Biochemist: The target is a rhodanese domain-containing protein from unclassified Chloroflexota: MSEEPFIELEPEEAATMLDEGRLTVIDVRQPYEYTSGHIEDATLVPIEGLYSFARSLAEQNLAKDAPIMFVCAVGQRSAAAAEVAAIAGFTSVYNLAGGMSNWTYTGLPVVRGN

The starting binder is an antibody Fv: VH: DVQLKQSGPGLVQPSQSLSITCTVSGFPLTKYTIHWVRQSPGKGLEWLGVIDVGGGTSYNAAFISRLTISKDNSKSQVFFKMNSLQANDTGIYYCGRRKKVFTMDYWGQGTSVTVSS VL: DIQMTQTTSSLSASLGDRVTISCRASQDVGYFLNWYQQKPDGTVKLLIYYLSKLESGVPSRFSGSGSGTDYSLTISNLEQEDIATYFCQQIDSVRKTFGGGTKLEIK

Predicted complex (target, then binder):
Amino acid sequence: MSEEPFIELEPEEAATMLDEGRLTVIDVRQPYEYTSGHIEDATLVPIEGLYSFARSLAEQNLAKDAPIMFVCAVGQRSAAAAEVAAIAGFTSVYNLAGGMSNWTYTGLPVVRGN
Amino acid sequence: DVQLKQSGPGLVQPSQSLSITCTVSGFPLTKYTIHWVRQSPGKGLEWLGVIDVGGGTSYNAAFISRLTISKDNSKSQVFFKMNSLQANDTGIYYCGRRKKVFTMDYWGQGTSVTVSS
Amino acid sequence: DIQMTQTTSSLSASLGDRVTISCRASQDVGYFLNWYQQKPDGTVKLLIYYLSKLESGVPSRFSGSGSGTDYSLTISNLEQEDIATYFCQQIDSVRKTFGGGTKLEIK
């Protein structure tokens, strides 16, 4: 059994939840990564340090029971972000498995710019 | 019972490679991430790298050119290989199971490595 | 990199004493700080994670606290088995760093 405080989502599963309007997407990459291609409606909240990220996440004013998926390039930075969210009391926490690399490989839609 | 048992040579000649096998029991490698840390006289404890449940790796930048971590889930073994050892690589090398964000709850017994000149 | 400093490398205390081991970070790391115990035989175990949470099986005489950049591990009633070297670790930044360790001895 996984001991992770969040659920890994495969790209197809994540896309389904997004289409249903039941998933908030937080992209934790750097601005240049985000502007070069991101999931539509993803909010950019870069992760540099875990403590500063916890404060930035709190500033988003998201409901603690809202389903939230974290995204980075390959899934490692966003796994750390997901753990921070769980510590902060979020109860429906997801990580995009394989990050934007896997999302793009799967052929799912990407938008550019801010 | 959760256990990580380490094997590998204790004495290494300069320029040689270090290979350590971390054999785990009491948990599956398909559900837990394994980290590697070393303790040296000059730098104390240093994080070296990690292998996640899916086999993805991440390395401390100072070691990325010469460190490879891999695993065999069916054998419950994680493999650590570091090339081109020098005297300042002398130390104790540990594998450990991740509990939480970058936190190791169970550690191997350590592999003492001496790089003689 | 966030630098972790344990300025006291060695500390002597008597059985039954209240002992405080200090760790300073080069910046505030909030709750993202751990403590580890390394026994003389080299075995290492996690004592405290997320600043003040006790790992399962760790005696309640151990506690962790911190404010700003200053962090402490306290042993309220020193026992013989507590002879060890204690390391802090920050987990705030990508490059996880450890303090240099404080060796605790019984006088």

Which site are we looking at?

Structural biologist: It comprises target L50, Y51, S52, A54, Q76, A80, E83, V84, A86 and I87 in helices, and P5, E48 and G49 in loops. Numbering is sequential along each chain. All structures here are modeled, and every effect on binding is a prediction rather than a measurement. The starting Fv has no reliable placement on the target. It is the parent until a better variant replaces it.

Biochemist: What do heavy-chain F102M and light-chain D92N do?

Structural biologist: Predicted affinity falls. CDR-H3 loses an aromatic ring and CDR-L3 a negative charge, but neither parent nor variant docks convincingly, so contacts cannot explain why.

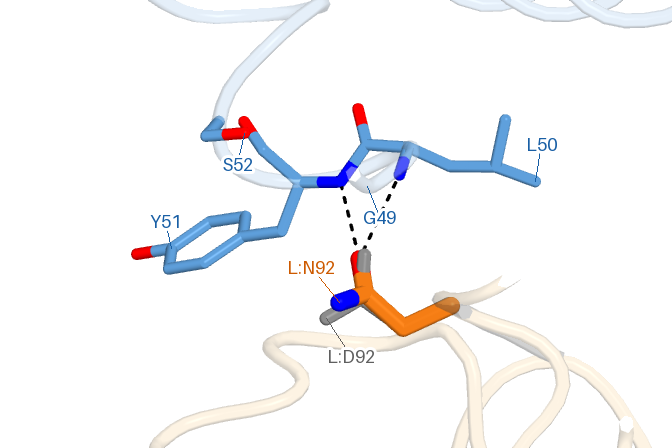
Light-chain D92N beside target G49, L50, Y51 and S52, with the old side chain gray, the new one orange and target residues blue. In every panel, a dashed line is a polar contact in that particular model; the text goes by what most predictions agree on, which may be fewer bonds.

Biochemist: And light-chain F32L with D92L?

Structural biologist: That is also a predicted loss. Leucines replace a CDR-L1 ring and the same CDR-L3 carboxylate, and the placement remains too uncertain to interpret.

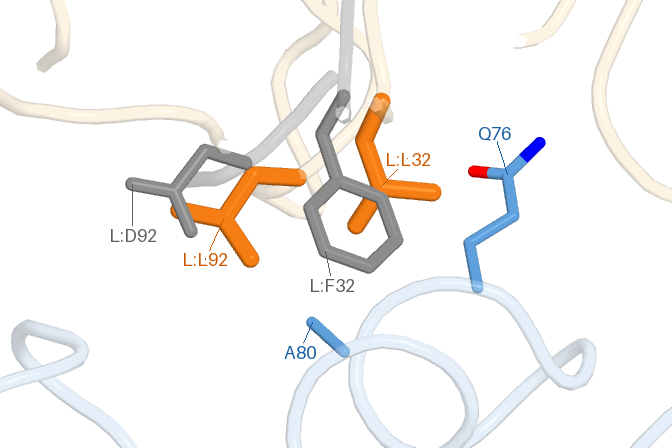
Light-chain D92L and F32L with target Q76 and A80, the old binder laid onto the new pose.

Biochemist: What about heavy-chain R98K?

Structural biologist: Predicted affinity rises, and this becomes the parent. The Fv now has a defined pose, with the CDR-H3 lysine forming salt bridges to target E4 and E83. A positive charge suits those acids, though arginine is positive too, so charge alone cannot explain the difference.

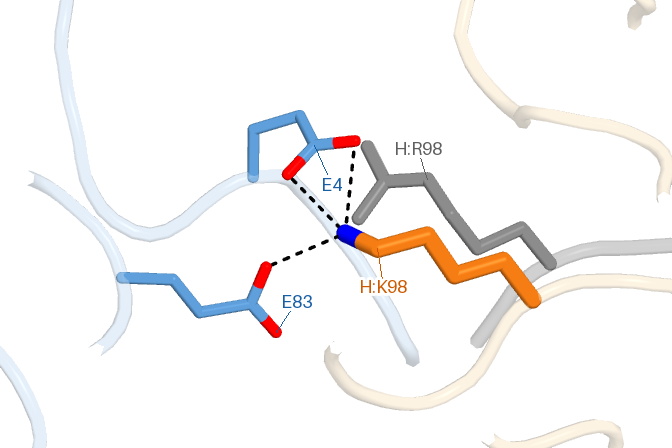
Heavy-chain R98K with target E4 and E83.

Biochemist: Suppose heavy-chain K98R restores arginine, alongside heavy-chain V101L?

Structural biologist: Predicted affinity is about unchanged, so the parent stays. Arginine makes the same salt bridges. Leucine keeps valine's packing against target L50 and E83 and reaches A80, but the backbone hydrogen bond to E83 disappears. The replacements could be neutral or could offset each other.

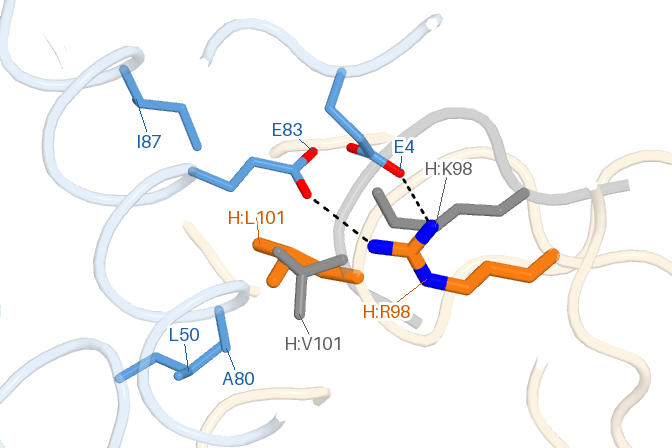
Heavy-chain V101L and K98R with target E4, L50, A80, E83 and I87.

Biochemist: How do heavy-chain Y32F and light-chain F32I fare?

Structural biologist: They are predicted to weaken binding greatly, and the pose becomes uncertain. In the parent, the CDR-H1 tyrosine rests on target S2 and hydrogen-bonds to its backbone, while the light-chain phenylalanine lies against target L50, Y51 and V84. Losing the heavy-chain hydroxyl or the light-chain ring could be responsible.

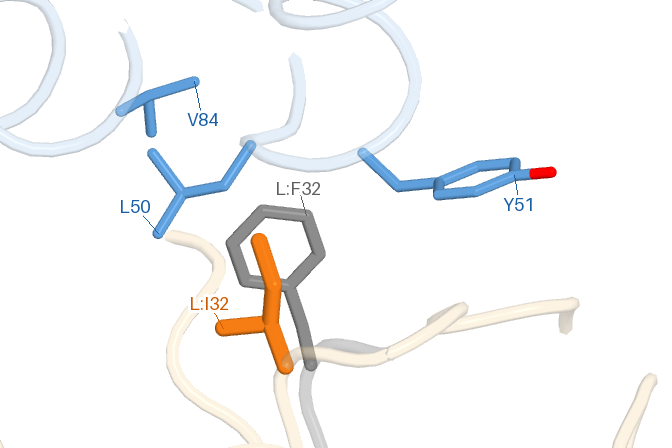
Light-chain F32I with target L50, Y51 and V84.

Biochemist: What happens with heavy-chain K31R and D52Y?

Structural biologist: Predicted affinity falls sharply, leaving no dependable pose. The CDR-H1 lysine only grazes target E3 in the parent, as the CDR-H2 aspartate does target Q76. Larger side chains may not fit, but such faint contacts explain little.

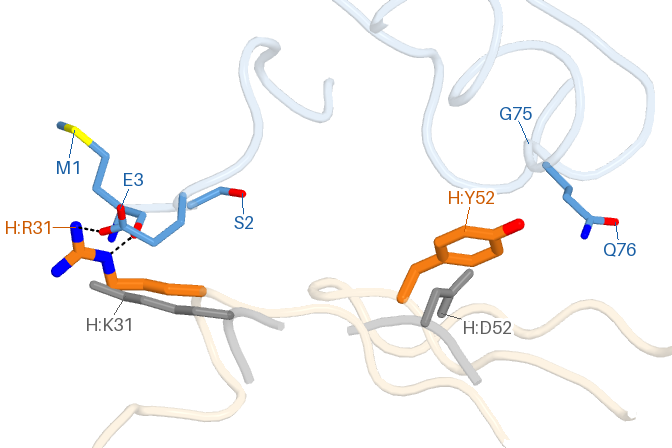
Heavy-chain K31R and D52Y with target M1, S2, E3, G75 and Q76.

Biochemist: And heavy-chain K99N alone?

Structural biologist: Predicted binding holds roughly level, and the replacement is not kept. This CDR-H3 lysine brushes target S2 and E83, whereas asparagine makes no lasting contact. Heavy-chain V101 loses its packing on target L50 and its hydrogen bond to E83, while heavy-chain F102 picks up target L50 and A80, perhaps compensating.

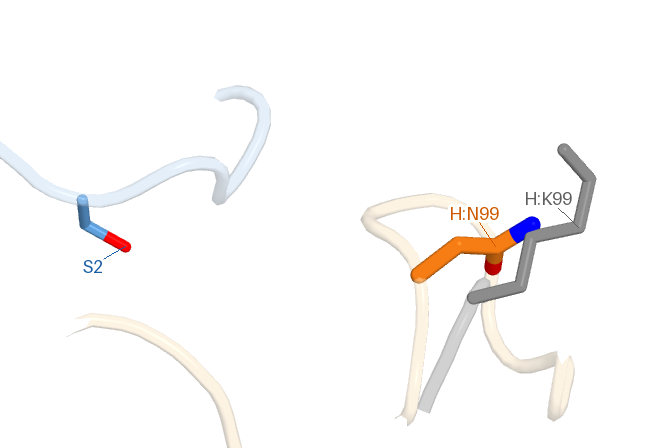
Heavy-chain K99N with target S2.

Biochemist: What about heavy-chain T57Y with R97F?

Structural biologist: The predicted loss is large, and the Fv no longer docks reliably. The parent's CDR-H2 threonine has a backbone hydrogen bond to target Q76, while its CDR-H3 arginine makes no persistent target contact. An aromatic ring at either position might disturb loop shape.

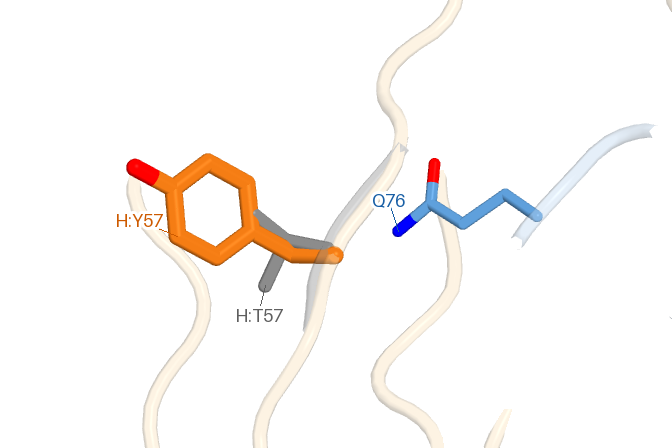
Heavy-chain T57Y with target Q76, the variant laid onto the parent's pose.

Biochemist: What do heavy-chain K100F and V101L do together?

Structural biologist: They are predicted to strengthen binding, and both carry forward. Where lysine only skims target E83, phenylalanine packs against target I87. Leucine adds target A80 to valine's contacts, this time keeping the backbone hydrogen bond, and light-chain F32 gains target A54. Better coverage of nonpolar helical surface plausibly helps, though neither replacement is isolated.

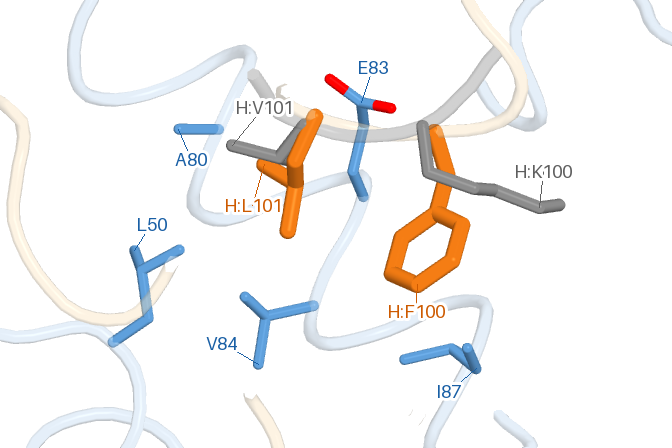
Heavy-chain V101L and K100F with target L50, A80, E83, V84 and I87.

Biochemist: And heavy-chain L101P with light-chain F32L?

Structural biologist: Predicted affinity falls steeply, with no trustworthy pose. Proline lacks a backbone NH and restricts the loop, which may cost the hydrogen bond to target E83. On the light chain, leucine may cover target L50, Y51, A54 and V84 less well than the ring does.

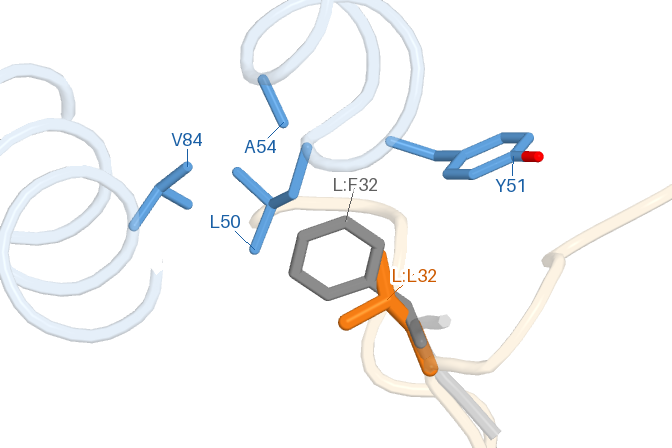
Light-chain F32L with target L50, Y51, A54 and V84.

Biochemist: How does heavy-chain K98N compare with the parent?

Structural biologist: It is predicted to weaken binding. The shorter, neutral asparagine loses the salt bridges to target E4 and E83, and light-chain F32 slips off target A54. Since lysine and arginine can both form those bridges, positive charge probably matters here.

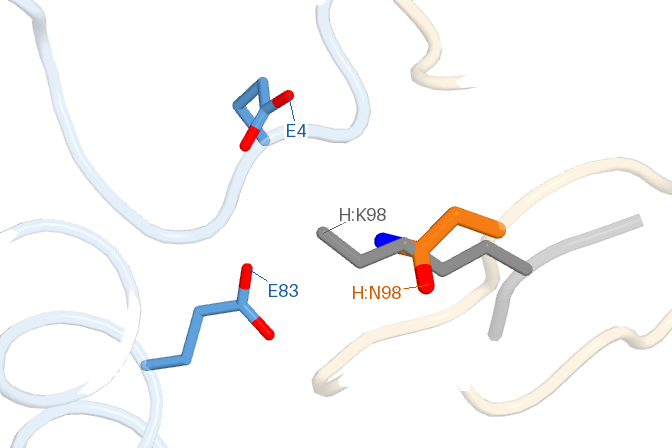
Heavy-chain K98N with target E4 and E83.

Biochemist: What follows from heavy-chain Y32S and light-chain D92Y?

Structural biologist: A large predicted loss follows, and the placement becomes unclear. In this parent, heavy-chain Y32 hardly reaches target E3. Light-chain D92, however, sits against target G49, pairs backbone to backbone with L50, and hydrogen-bonds through its side chain to the backbone of L50 and Y51. Tyrosine probably cannot reproduce that compact arrangement, though the serine may contribute too.

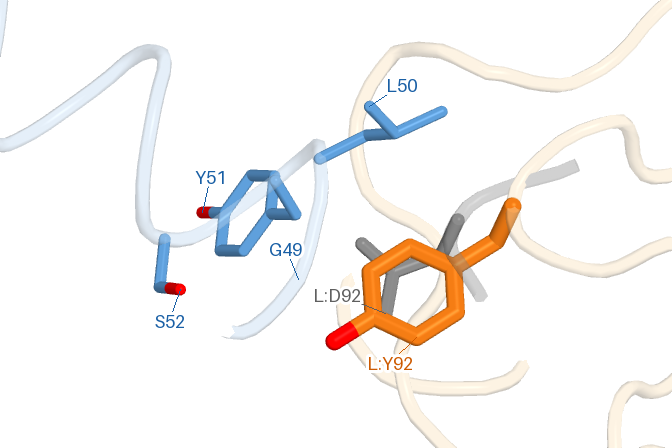
Light-chain D92Y with target G49, L50, Y51 and S52.

Biochemist: What about light-chain G30K and Y31I?

Structural biologist: These are predicted to weaken binding severely, and no clear pose survives. Both original CDR-L1 residues touch target Y51 only lightly, so direct contacts hardly account for it. The loop's shape may depend on the glycine or the tyrosine.

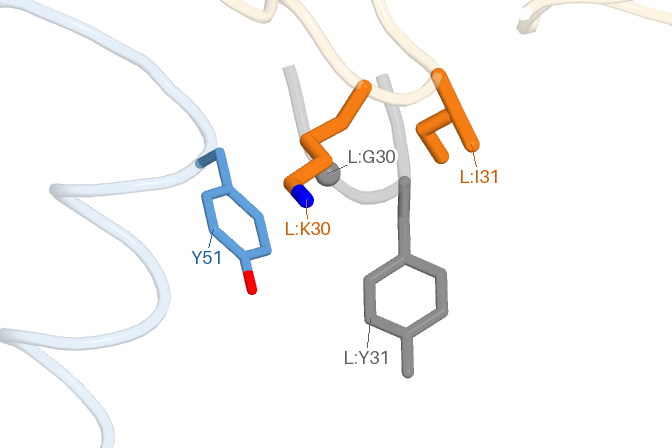
Light-chain G30K and Y31I with target Y51.

Biochemist: And heavy-chain K99G with light-chain V29I and V94M?

Structural biologist: That gives a large predicted gain, and all three enter the parent. Their own contacts are faint: isoleucine grazes target Y51 just as valine does, while glycine and methionine newly brush target E83 and E48, respectively.

The pose shifts, however. Heavy-chain D52 gains a hydrogen bond to target Q76, and heavy-chain F100 adds packing against target P5 and E83. Meanwhile, heavy-chain K98 loses its bridge to target E4, and heavy-chain L101 leaves target L50 and A80. The benefit may come from this reseating, and no single replacement can take the credit.

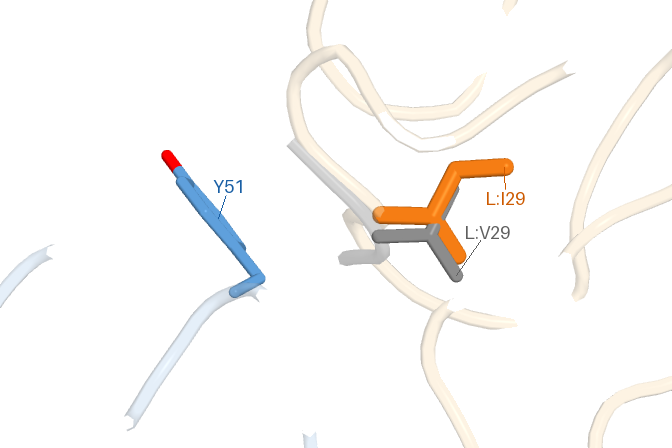
Light-chain V29I with target Y51.

Biochemist: What does light-chain Y50W do?

Structural biologist: Predicted affinity falls a long way. Either ring at this CDR-L2 position rests against target I87, so the contacts leave the result unexplained. Tryptophan's bulk or the missing hydroxyl might matter.

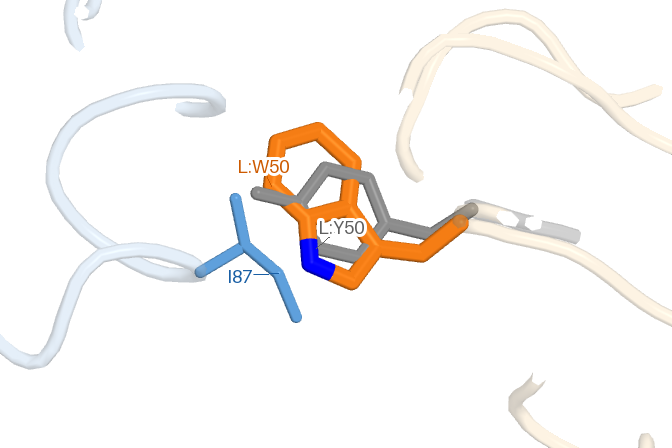
Light-chain Y50W with target I87.

Biochemist: How about heavy-chain G99D with light-chain D28E?

Structural biologist: The pair brings a large predicted loss. The CDR-L1 glutamate keeps the packing against target Y51, and the heavy-chain aspartate, like glycine, just reaches target E83. Elsewhere, heavy-chain D52 loses its hydrogen bond to target Q76, and light-chain K53 comes off target I87. The new aspartate may repel target E83, although the longer light-chain side chain could also disturb the fit.

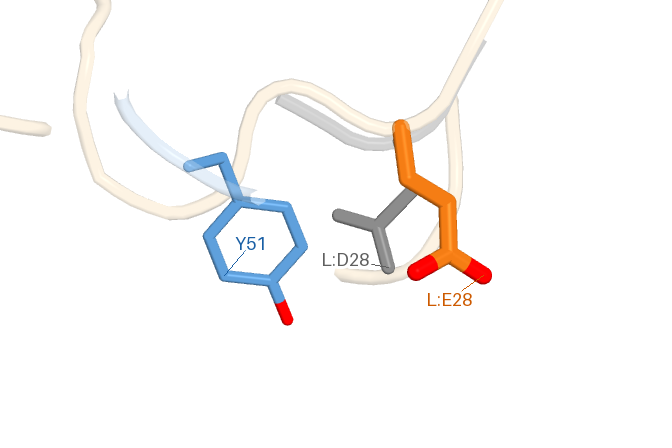
Light-chain D28E with target Y51.

Biochemist: Which design is best overall?

Structural biologist: The one carrying heavy-chain R98K, K99G, K100F and V101L with light-chain V29I and V94M. Its interface is confidently modeled, and its predicted affinity is far above that of the start: VH: DVQLKQSGPGLVQPSQSLSITCTVSGFPLTKYTIHWVRQSPGKGLEWLGVIDVGGGTSYNAAFISRLTISKDNSKSQVFFKMNSLQANDTGIYYCGRKGFLFTMDYWGQGTSVTVSS VL: DIQMTQTTSSLSASLGDRVTISCRASQDIGYFLNWYQQKPDGTVKLLIYYLSKLESGVPSRFSGSGSGTDYSLTISNLEQEDIATYFCQQIDSMRKTFGGGTKLEIK

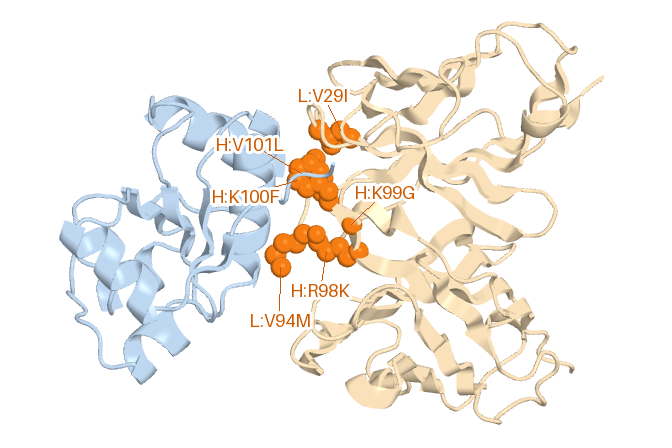
The whole final complex, with the target pale blue, the binder pale orange and side chains that differ from the start as orange spheres.

Biochemist: So what does this target want from a binder?

Structural biologist: The predictions favor nonpolar coverage of its helices, held by polar anchors. On the heavy chain, that means a positive residue at 98, here lysine, facing target E83, and a backbone hydrogen bond from L101 to the same acid. Heavy-chain F100 covers target P5, E83 and I87, heavy-chain F102 covers target L50 and A80, and heavy-chain D52 hydrogen-bonds to target Q76.

On the light chain, they favor aromatic F32 against target L50, Y51, A54 and V84, and compact D92 bonding to the backbone of target L50 and Y51. Light-chain D28 and I91 add packing on target Y51 and L50, respectively, while light-chain Y50 and K53 meet target I87.

The clearest things to avoid are asparagine at heavy-chain 98 and tryptophan at light-chain 50. Combined replacements argue, less decisively, against an acid at heavy-chain 99, proline at heavy-chain 101, bulky rings at heavy-chain 52, 57 or 97, and changes to heavy-chain Y32 or light-chain G30, Y31, F32 and D92.